The target is an Imm1 family immunity protein from an uncultured *Jatrophihabitans* species, and the binder is a nanobody; residues are numbered sequentially along each chain as shown.

Target sequence: MTDVTMTWDGDDGEVVNPPVEELVRRIRALDGQRLTIVTLQSETGYFAVGGSAFDGLVVYADLGDGDFWSVLSPVTSSTRTVTVVAGGQPGDYEERLVTTAEVAVSAATQFLASGTLSGDAEWIKS

Starting binder sequence: EVQLVESGGGLVQTGGSLRLSCTASGSIRYFIFMGWYRQVPGTQYELVAGILMPGPPVYEDSVKGRFTISRDNAKNTLYLQMNSLKPEDTGMYYCAGRRVNKTPDSWGQGTQVTVSS

Here is the predicted structure of the unmutated complex.
Amino acid sequence: MTDVTMTWDGDDGEVVNPPVEELVRRIRALDGQRLTIVTLQSETGYFAVGGSAFDGLVVYADLGDGDFWSVLSPVTSSTRTVTVVAGGQPGDYEERLVTTAEVAVSAATQFLASGTLSGDAEWIKS
Amino acid sequence: EVQLVESGGGLVQTGGSLRLSCTASGSIRYFIFMGWYRQVPGTQYELVAGILMPGPPVYEDSVKGRFTISRDNAKNTLYLQMNSLKPEDTGMYYCAGRRVNKTPDSWGQGTQVTVSS
């Protein structure tokens, strides 16, 4: 219904209402160095995938209700930290917040389609 | 363009506390990073504390344990709680926000923090 704008770093492009295959390709291209973030922005919502599709991704959503949501890892509950570069900014993230490209793609595709959190992922308030 | 306005600076004795606020004219949820920067005149800006949206805060080593950054997207406000202040913390403090899309960072005009001995 509402327009969704995809943006990314590196060459700093944007596309309004991207095809799903382009969203997927850009998430899978994240390398944590030159290409570090893909965002989806709508009038009421914001969604971001940051990091490296090869080493780990962080996923965030804001549905316009004042809360932020993060995806939990499907494979670890460790609170030890690892460095993830998102939007060109290094951060120390607990391993339990660092997920896989498959989870990130599924969550991003759901947000693009409906502006909602994927029921297939586990989310924690940040 | 979202405008940022800082407040909460002032004169305080060593060991004191201040809380800085940065209020935006619009939504801050689209900033992928927001931070507090400080400048002593004649020097480069240095990042004091920052927060990726939403993510772990980052702090300059000299302020870890004393300063706490937070953001309240419902109020479009970024905060810096500064405890155990030292004369070395004296400077002009600026709020800034970064978007992905080549838009220049948004910056406030600054608020002065002066810590007396």
């Amino acid at each position: 219904m509402t327009d969704v704008t995809m943006t990314w770093d590196g060459d700093d492009g944007e596309v309004v209402n991207p095809p799903v295959e382009e969203l997927v390709r850009r998430i899978r291209a994240l390398d944590g160095q030159r290409l570090t973030i893909v965002t989806l922005q709508s009038e009421t919502g914001y969604f971001a995938v940051g990091g490296s599709a090869f080493d780990g991704l962080v996923v965030y959503a804001d549905l316009g209700d004042g809360d932020f949501w993060s995806v939990l890892s499907p494979v670890t509950s460790s609170t030890r930290t690892v460095t993830v570069v998102a939007g060109g900014q290094p951060g120390d993230y607990e391993e339990r917040l660092v997920t896989t490209a498959e989870v990130a793609v599924s969550a991003a595709t759901q947000f693009l389609a409906s502006g909602t959190l994927s029921g297939d992922a586990e989310w924690i308030k940040s | 363009e979202v405008q940022l306005v800082e407040s909460g600076g002032g004169l305080v004795q060593t060991g004191g506390s201040l809380r800085l606020s940065c209020t935006a004219s619009g939504s801050i949820r689209y900033f992928i990073f927001m931070g507090w920067y400080r400048q002593v005149p004649g020097t480069q800006y240095e990042l004091v504390a920052g927060i990726l949206m939403p993510g772990p805060p980052v702090y300059e080593d000299s302020v870890k344990g004393r300063f706490t950054i937070s953001r309240d997207n419902a109020k479009n406000t970024l905060y810096l709680q500064m405890n155990s202040l030292k004369p070395e913390d004296t400077g002009m403090y600026y709020c800034a926000g970064r978007r992905v899309n080549k838009t220049p960072d948004s910056w406030g005009q600054g608020t002065q923090v002066t810590v007396s001995s």

All structures here are computed models, and whether a change strengthens, weakens or preserves binding is likewise a computed judgement, not a measurement.

The first variant carries Met53→Asn + Val58→Ile + Val100→Asp. In the starting binder, which serves as the first parent sequence, Met53 (CDR2) lies against the target's Tyr46, Val58 makes only slight contact with the target's Pro90, and Val100 (CDR3) packs against the target's Thr7, Trp8, Asp9 and Ile37. The predicted effect of the three changes on affinity is detrimental, and the parent sequence stands. The model gives no reliable placement for the new side chains. One plausible factor is Asp100, which brings a negative charge close to the target's own Asp9, but the changes are not separated.

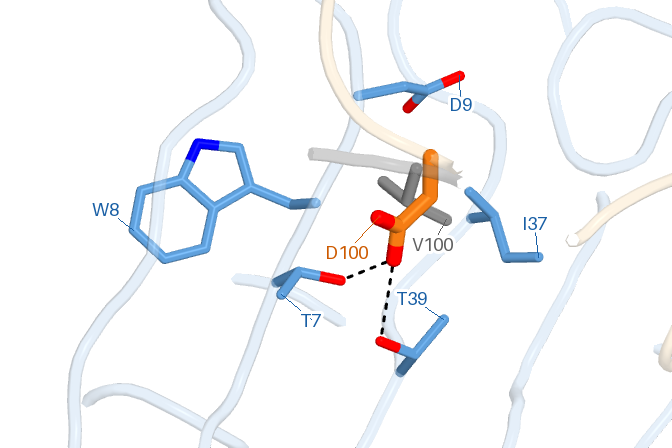
Val100→Asp, with the old side chain in gray, the new one in orange and the target's Thr7, Trp8, Asp9, Ile37 and Thr39 in blue. Only one of the repeated predictions is pictured each time, with dashes for its possible hydrogen bonds; only those that persist from model to model count as bonds in the text.

The next variant combines Arg29→Phe + Ile32→Leu + Phe33→His, all in CDR1. Arg29 packs against the target's Thr44 and Asp62, Ile32 against its Ile37 and Gly87, and Phe33 against its Gln89. Scored against the parent sequence, the variant is predicted to bind worse, and it is not carried forward. None of the three replacements settles into a dependable position. Phe29 lacks the positive charge that Arg29 holds beside the acidic Asp62, which may contribute, although the other two changes could matter as much.

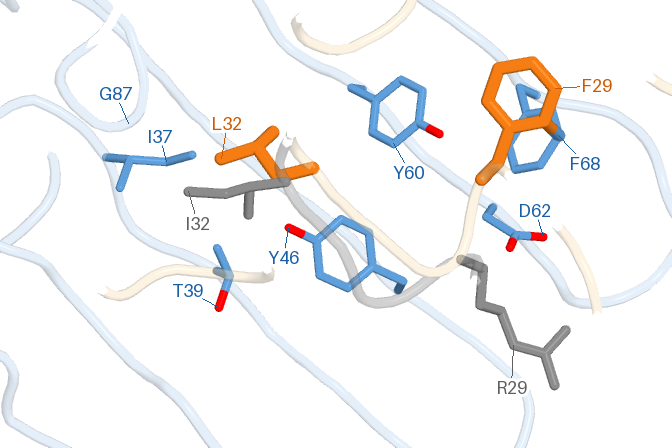
Arg29→Phe and Ile32→Leu, shown with the target's Ile37, Thr39, Tyr46, Tyr60, Asp62, Phe68 and Gly87.

Ile32→Leu also appears in a variant with Leu52→Tyr + Pro56→Ser. In the parent sequence Ile32 touches the target's Ile37 and Gly87, Leu52 (CDR2) its Gln89, and Pro56 (CDR2) its Asp92 and Tyr93. The bottom line on this combination is poorer predicted binding, so the parent sequence is retained. The modelled positions of the new side chains are too uncertain to interpret, and the contacts do not show which change is responsible.

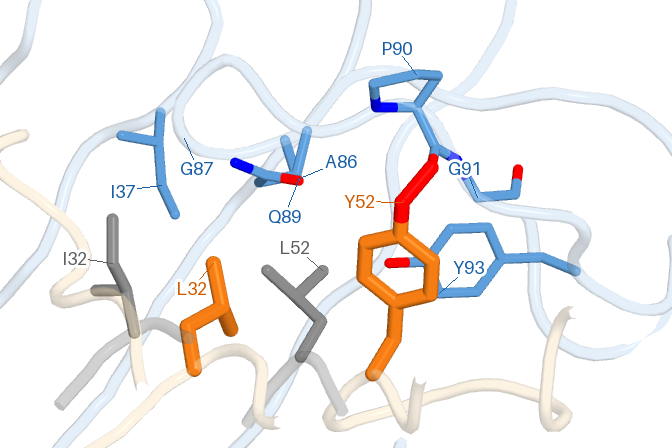
Leu52→Tyr and Ile32→Leu, shown with the target's Ile37, Ala86, Gly87, Gln89, Pro90, Gly91 and Tyr93.

A single change, Ile32→Ser, replaces the side chain that packs against the target's Ile37 and Gly87 with a small polar one. After it, the binder is predicted to bind more tightly, and this variant becomes the parent sequence. Ser32 itself keeps only light contact with the target's Ile37 and Tyr46. The gains lie elsewhere: Arg29 now packs against Tyr46, and the side chain of the binder's Asn101 (CDR3) packs against Gly13 and hydrogen-bonds to its backbone. A smaller residue at position 32 may allow these neighbours to sit closer to the target.

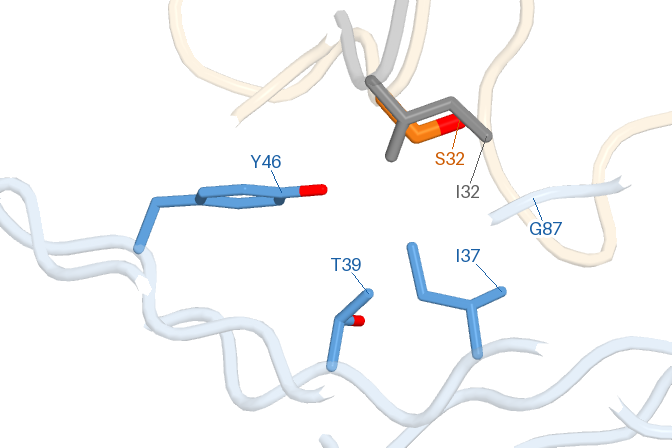
Ile32→Ser, shown with the target's Ile37, Thr39, Tyr46 and Gly87.

In the new parent sequence, Arg29 packs against the target's Thr44, Gly45, Tyr46 and Asp62 and forms a salt bridge with Asp62. The side chain of Tyr30 packs on the target's Gln41 and Tyr46 and hydrogen-bonds to the backbone of Ser42 and Glu43, while that of Arg98 (CDR3) hydrogen-bonds to the backbone of Gly87. It is Arg29→Met + Tyr30→Leu + Arg98→Lys that is evaluated here, and the result is predicted to be a much looser binder than the parent sequence, which remains in place. No clear pose emerges for the new residues. Methionine cannot form the salt bridge and leucine cannot form side-chain hydrogen bonds, so the loss of polar contacts is a likely cause.

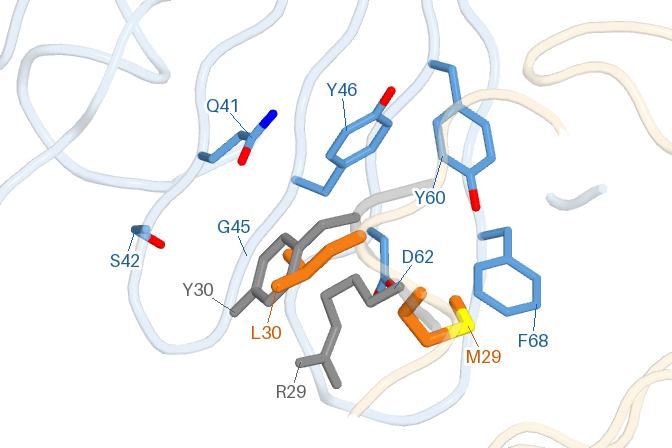
Arg29→Met and Tyr30→Leu, laid onto the earlier design's pose, with the target's Gln41, Ser42, Gly45, Tyr46, Tyr60, Asp62 and Phe68.

Pro54→Ala is tested alone. Pro54 (CDR2) packs against the target's Val58 and Tyr60, and its backbone hydrogen-bonds to Tyr93. On the matter of this change, predicted binding suffers severely, and proline is kept. The model does not place Ala54 with confidence. Alanine offers less nonpolar surface to Val58 and Tyr60, which may account for part of the loss.

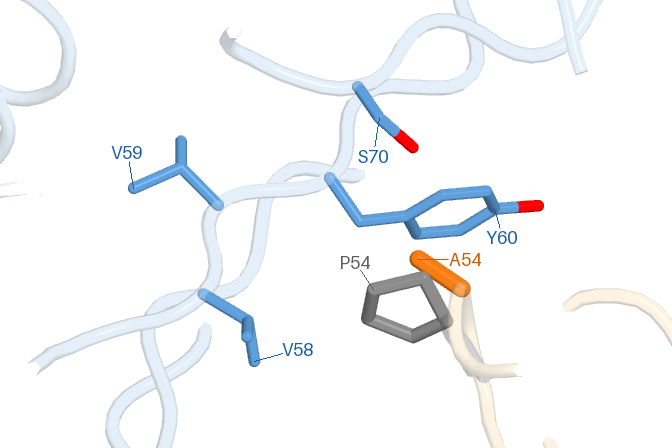
Pro54→Ala, shown with the target's Val58, Val59, Tyr60 and Ser70.

At the same position, Pro54→Phe enlarges the side chain that touches Val58 and Tyr60. Its effect on affinity is also predicted to be detrimental, though less severely, and the parent sequence is unchanged. Here the new contacts are visible: Phe54 packs against the target's Ile37, Ala48, Val58, Tyr60, Ala86 and Tyr93. The binder shifts, however, and Arg29 loses its packing on Tyr46, Tyr30 its hydrogen bond to the backbone of Glu43, and Asn101 its packing on Asp12. The local gain probably does not repay these losses.

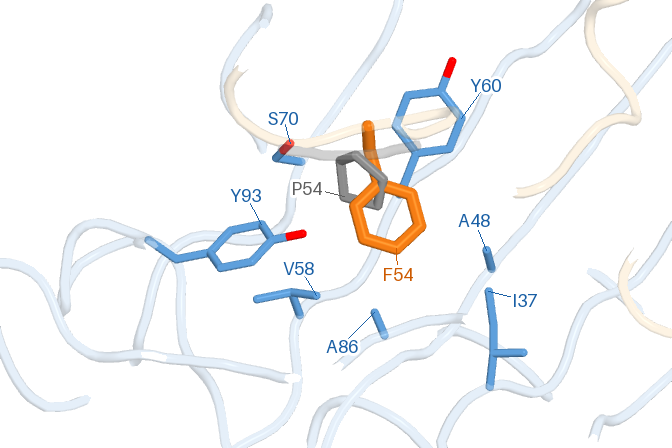
Pro54→Phe, shown with the target's Ile37, Ala48, Val58, Tyr60, Ser70, Ala86 and Tyr93.

The next variant joins Tyr30→Ser + Arg98→Lys + Val100→Pro. Tyr30 and Arg98 hold the contacts described above, and Val100 packs against the target's Thr7, Trp8, Asp9, Ile37 and Thr39. Scored against the parent sequence, the variant is judged far worse in predicted binding and is set aside. The replacements have no well-defined positions. Serine is too small to cover Gln41 and Tyr46 as tyrosine does, a probable but unisolated contribution.

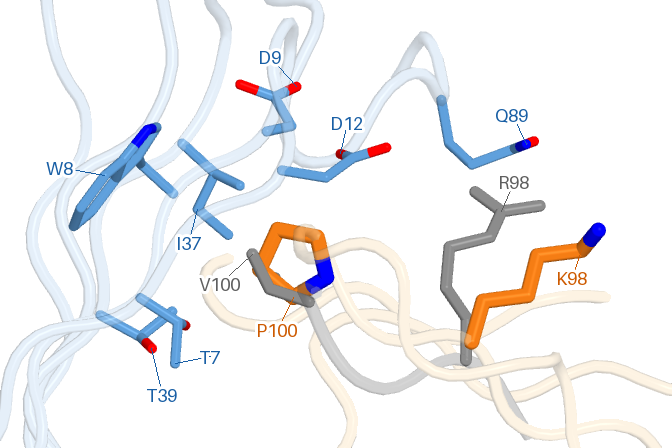
Val100→Pro and Arg98→Lys, shown with the target's Thr7, Trp8, Asp9, Asp12, Ile37, Thr39 and Gln89.

Arg29→Phe + Phe33→Gln + Leu52→Phe removes the arginine that is bridged to the target's Asp62, together with two side chains that pack against its Gln89. The bottom line is much poorer predicted binding, and the parent sequence carries on. The model leaves all three new side chains unresolved. Loss of the charge pairing with Asp62 is a reasonable partial explanation; the contributions of positions 33 and 52 cannot be separated from it.

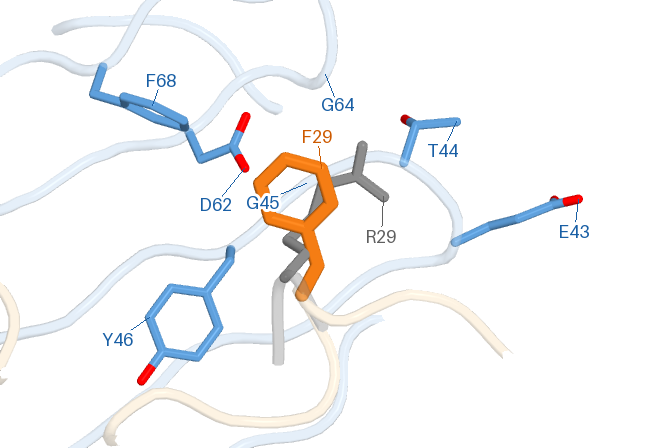
Arg29→Phe, laid onto the earlier design's pose, with the target's Glu43, Thr44, Gly45, Tyr46, Asp62, Gly64 and Phe68.

Met53→Phe is a single change at a residue that now packs against the target's Tyr60. After it, the binder is predicted to bind far more loosely, and methionine stays. Phe53 has no trustworthy placement in the model. Both side chains are nonpolar, so polarity does not explain the result, and the contacts offer no other reason.

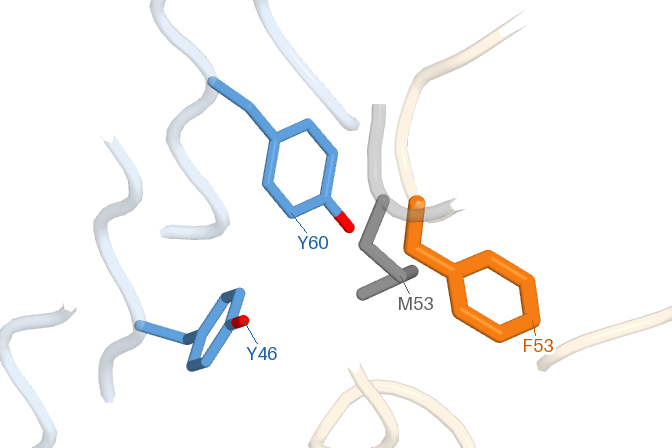
Met53→Phe, shown with the target's Tyr46 and Tyr60.

It is Ser32→Asn + Pro54→Asn + Arg99→Lys that is evaluated next. Ser32 and Arg99 (CDR3) make only marginal contacts, the former with the target's Ile37 and Tyr46 and the latter with its Gln41, whereas Pro54 packs against Val58 and Tyr60. The resulting binder is predicted to be much looser than the parent sequence, which is retained. The new side chains cannot be located reliably. Asn54 puts a polar group where proline met Val58 and Tyr60, which may be unfavorable.

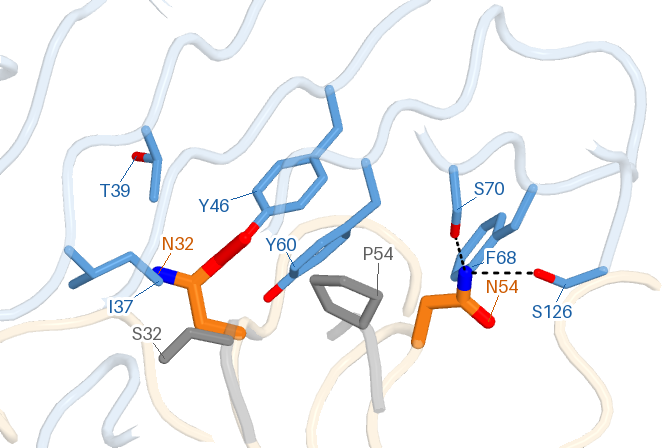
Pro54→Asn and Ser32→Asn, shown with the target's Ile37, Thr39, Tyr46, Tyr60, Phe68, Ser70 and Ser126.

Arg29→Leu isolates position 29, where arginine packs against the target's Thr44, Gly45, Tyr46 and Asp62 and pairs with the charge of Asp62. On this change, predicted binding suffers greatly, and arginine remains. Leu29 is not confidently positioned. Since nothing else differs, the loss can be assigned to this residue, most likely because leucine has no charge to offer Asp62.

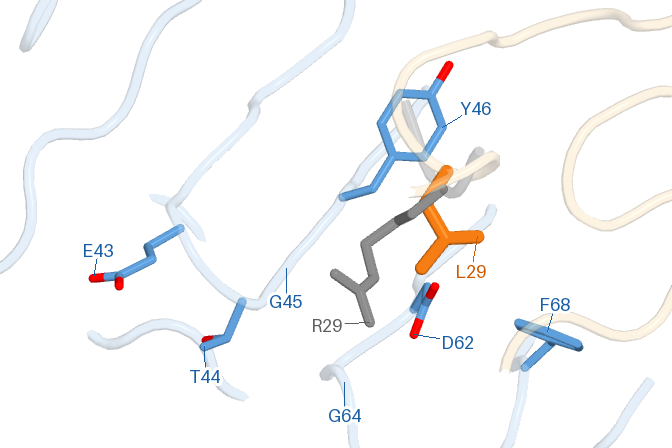
Arg29→Leu, laid onto the earlier design's pose, with the target's Glu43, Thr44, Gly45, Tyr46, Asp62, Gly64 and Phe68.

Three CDR2 changes are then made together: Met53→Phe + Pro54→Ala + Pro56→Val. Met53 packs against the target's Tyr60, Pro54 against Val58 and Tyr60 with a backbone hydrogen bond to Tyr93, and Pro56 against Asp92 and Tyr93. The predicted effect on affinity is beneficial, and the triple variant becomes the parent sequence. Phe53 now packs against the target's Ile37, Ala48, Gly50, Val58, Tyr60, Ala86 and Tyr93, while Ala54 keeps Tyr60 and Val56 keeps Tyr93. Leu52 gains Gly91, and the binder's Arg71 hydrogen-bonds to Tyr60; Arg29 loses its packing on Tyr46, and Tyr30 its hydrogen bond to Glu43. The broad nonpolar contact of Phe53 is the likeliest source of the gain, perhaps made possible by the smaller Ala54, since neither change succeeds alone.

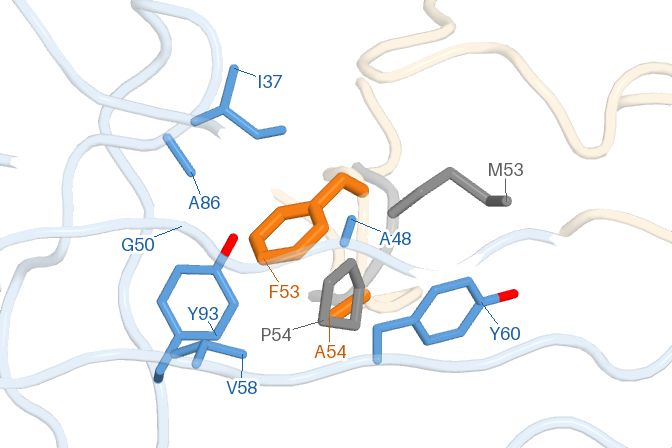
Met53→Phe and Pro54→Ala, shown with the target's Ile37, Ala48, Gly50, Val58, Tyr60, Ala86 and Tyr93.

Arg29→Lys + Ser32→Ile + Asn101→Gln follows. The side chain of Arg29 now hydrogen-bonds to the backbone of the target's Thr44 and Asp62, packs against Gly45 and bridges to Asp62; Ser32 grazes Ile37; Asn101 packs against Asp12 and Gly13 and hydrogen-bonds to the backbone of Gly13. Scored against the parent sequence, the variant is predicted to bind worse, and it is not adopted. Lys29 keeps only the hydrogen bond to Thr44. Ile32 regains Ile37 and Gly87, Gln101 packs against Thr7 and hydrogen-bonds to Glu14, and Lys102 gains Asp12, but Phe53 loses Tyr93. The missing salt bridge to Asp62 may outweigh the gains.

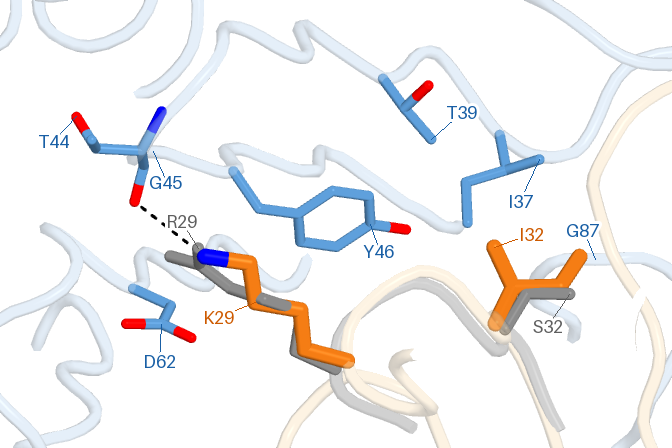
Arg29→Lys and Ser32→Ile, shown with the target's Ile37, Thr39, Thr44, Gly45, Tyr46, Asp62 and Gly87.

In Ser32→Asp + Leu52→Glu + Ala54→Tyr, the original residues touch, respectively, the target's Ile37 (lightly), its Gln89, Gly91 and Tyr93, and its Tyr60. The bottom line is much poorer predicted binding, and the parent sequence holds. No firm placement is available for the new residues. Glu52 substitutes a charge for a nonpolar side chain in a packed region, which is probably costly, though the changes are not separated.

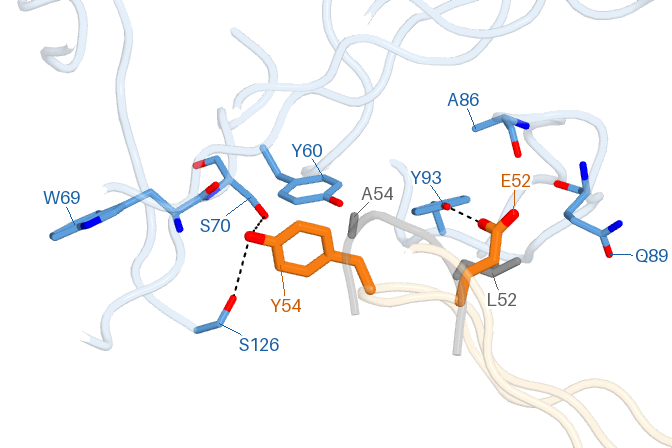
Ala54→Tyr and Leu52→Glu, shown with the target's Tyr60, Trp69, Ser70, Ala86, Gln89, Tyr93 and Ser126.

Arg29→Tyr again tests position 29 alone, replacing the arginine bridged to Asp62. After it, the binder is predicted to bind far more loosely, and arginine is kept. Tyr29 does find contacts, packing against the target's Tyr46, Tyr60 and Asp62 and hydrogen-bonding to Asp62, while Tyr30 loses its packing on Tyr46. A neutral hydrogen bond apparently does not replace the charge pairing.

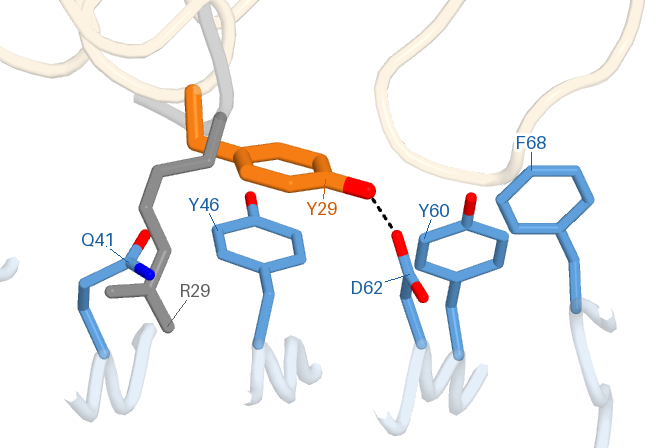
Arg29→Tyr, with the old binder laid onto the new pose, and the target's Gln41, Tyr46, Tyr60, Asp62 and Phe68.

It is Gly55→Arg + Val100→Pro + Thr103→Lys that is evaluated last. Gly55 (CDR2) and Thr103 (CDR3) have no lasting contact with the target, while Val100 packs against its Thr7, Trp8, Ile37 and Thr39. The result is predicted to be a tighter binder than the parent sequence, and it is carried forward. Arg55 packs against the target's Tyr60 and Phe68, Pro100 against Asp9 and Ile37, and Lys103 forms a salt bridge with Asp12. Arg29 regains Tyr46 and Asn101 hydrogen-bonds to Glu14, whereas Arg71 loses its hydrogen bond to Tyr60, Asn73 its packing on Phe68, and Asn101 its packing on Asp12. The new charge pairing at Asp12 is a likely contributor, although the three changes are not isolated.

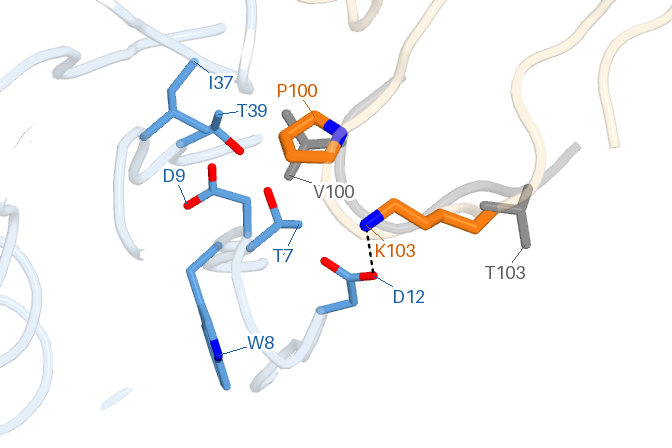
Val100→Pro and Thr103→Lys, shown with the target's Thr7, Trp8, Asp9, Asp12, Ile37 and Thr39.

This last variant is the best overall, and its predicted binding is far better than that of the starting binder. The modelled interface carries moderate confidence.

Final binder sequence: EVQLVESGGGLVQTGGSLRLSCTASGSIRYFSFMGWYRQVPGTQYELVAGILFARVPVYEDSVKGRFTISRDNAKNTLYLQMNSLKPEDTGMYYCAGRRPNKKPDSWGQGTQVTVSS

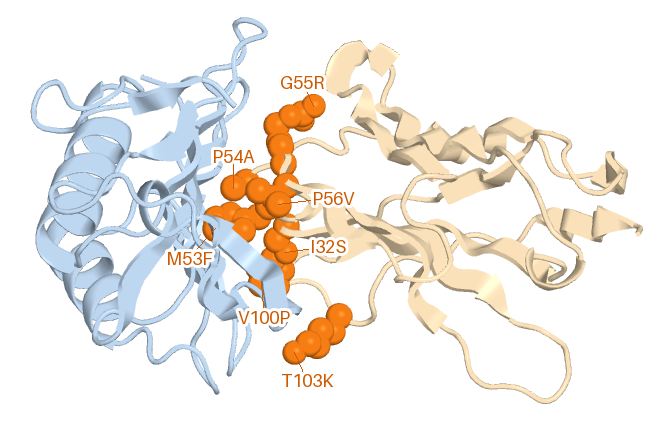
The whole final complex, with the target in pale blue, the binder in pale orange and the side chains that differ from the start as orange spheres.

Taken together, the predictions favor a binder that meets this target's acidic residues with positive charge and its nonpolar patch with a well-fitted aromatic ring. Position 29 is the clearest case: arginine pairs with the target's Asp62, leucine and tyrosine each fail there on their own, and lysine, tested only in company, does not keep the salt bridge. Lys103 opposite Asp12 and Lys102 opposite Glu14 follow the same pattern in the final model, with less direct evidence. Position 53 favors phenylalanine against Ile37, Ala48, Val58, Tyr60 and Ala86, but only alongside Ala54 and Val56; the same ring alone is predicted to be harmful, as is Ala54 alone. Position 32 favors a small serine over isoleucine, while the larger or charged replacements appear only in losing combinations. Tyr30, Phe33, Leu52 and Arg98 are best left in place, since every variant that alters them is predicted to be worse, though never through a single change. At position 100, aspartate beside Asp9 is a poor prospect, and proline appears in both a losing and a winning combination, so its own value remains open. The changes to avoid are those that remove the charge at position 29, and those that enlarge or shrink one CDR2 side chain without adjusting its neighbours.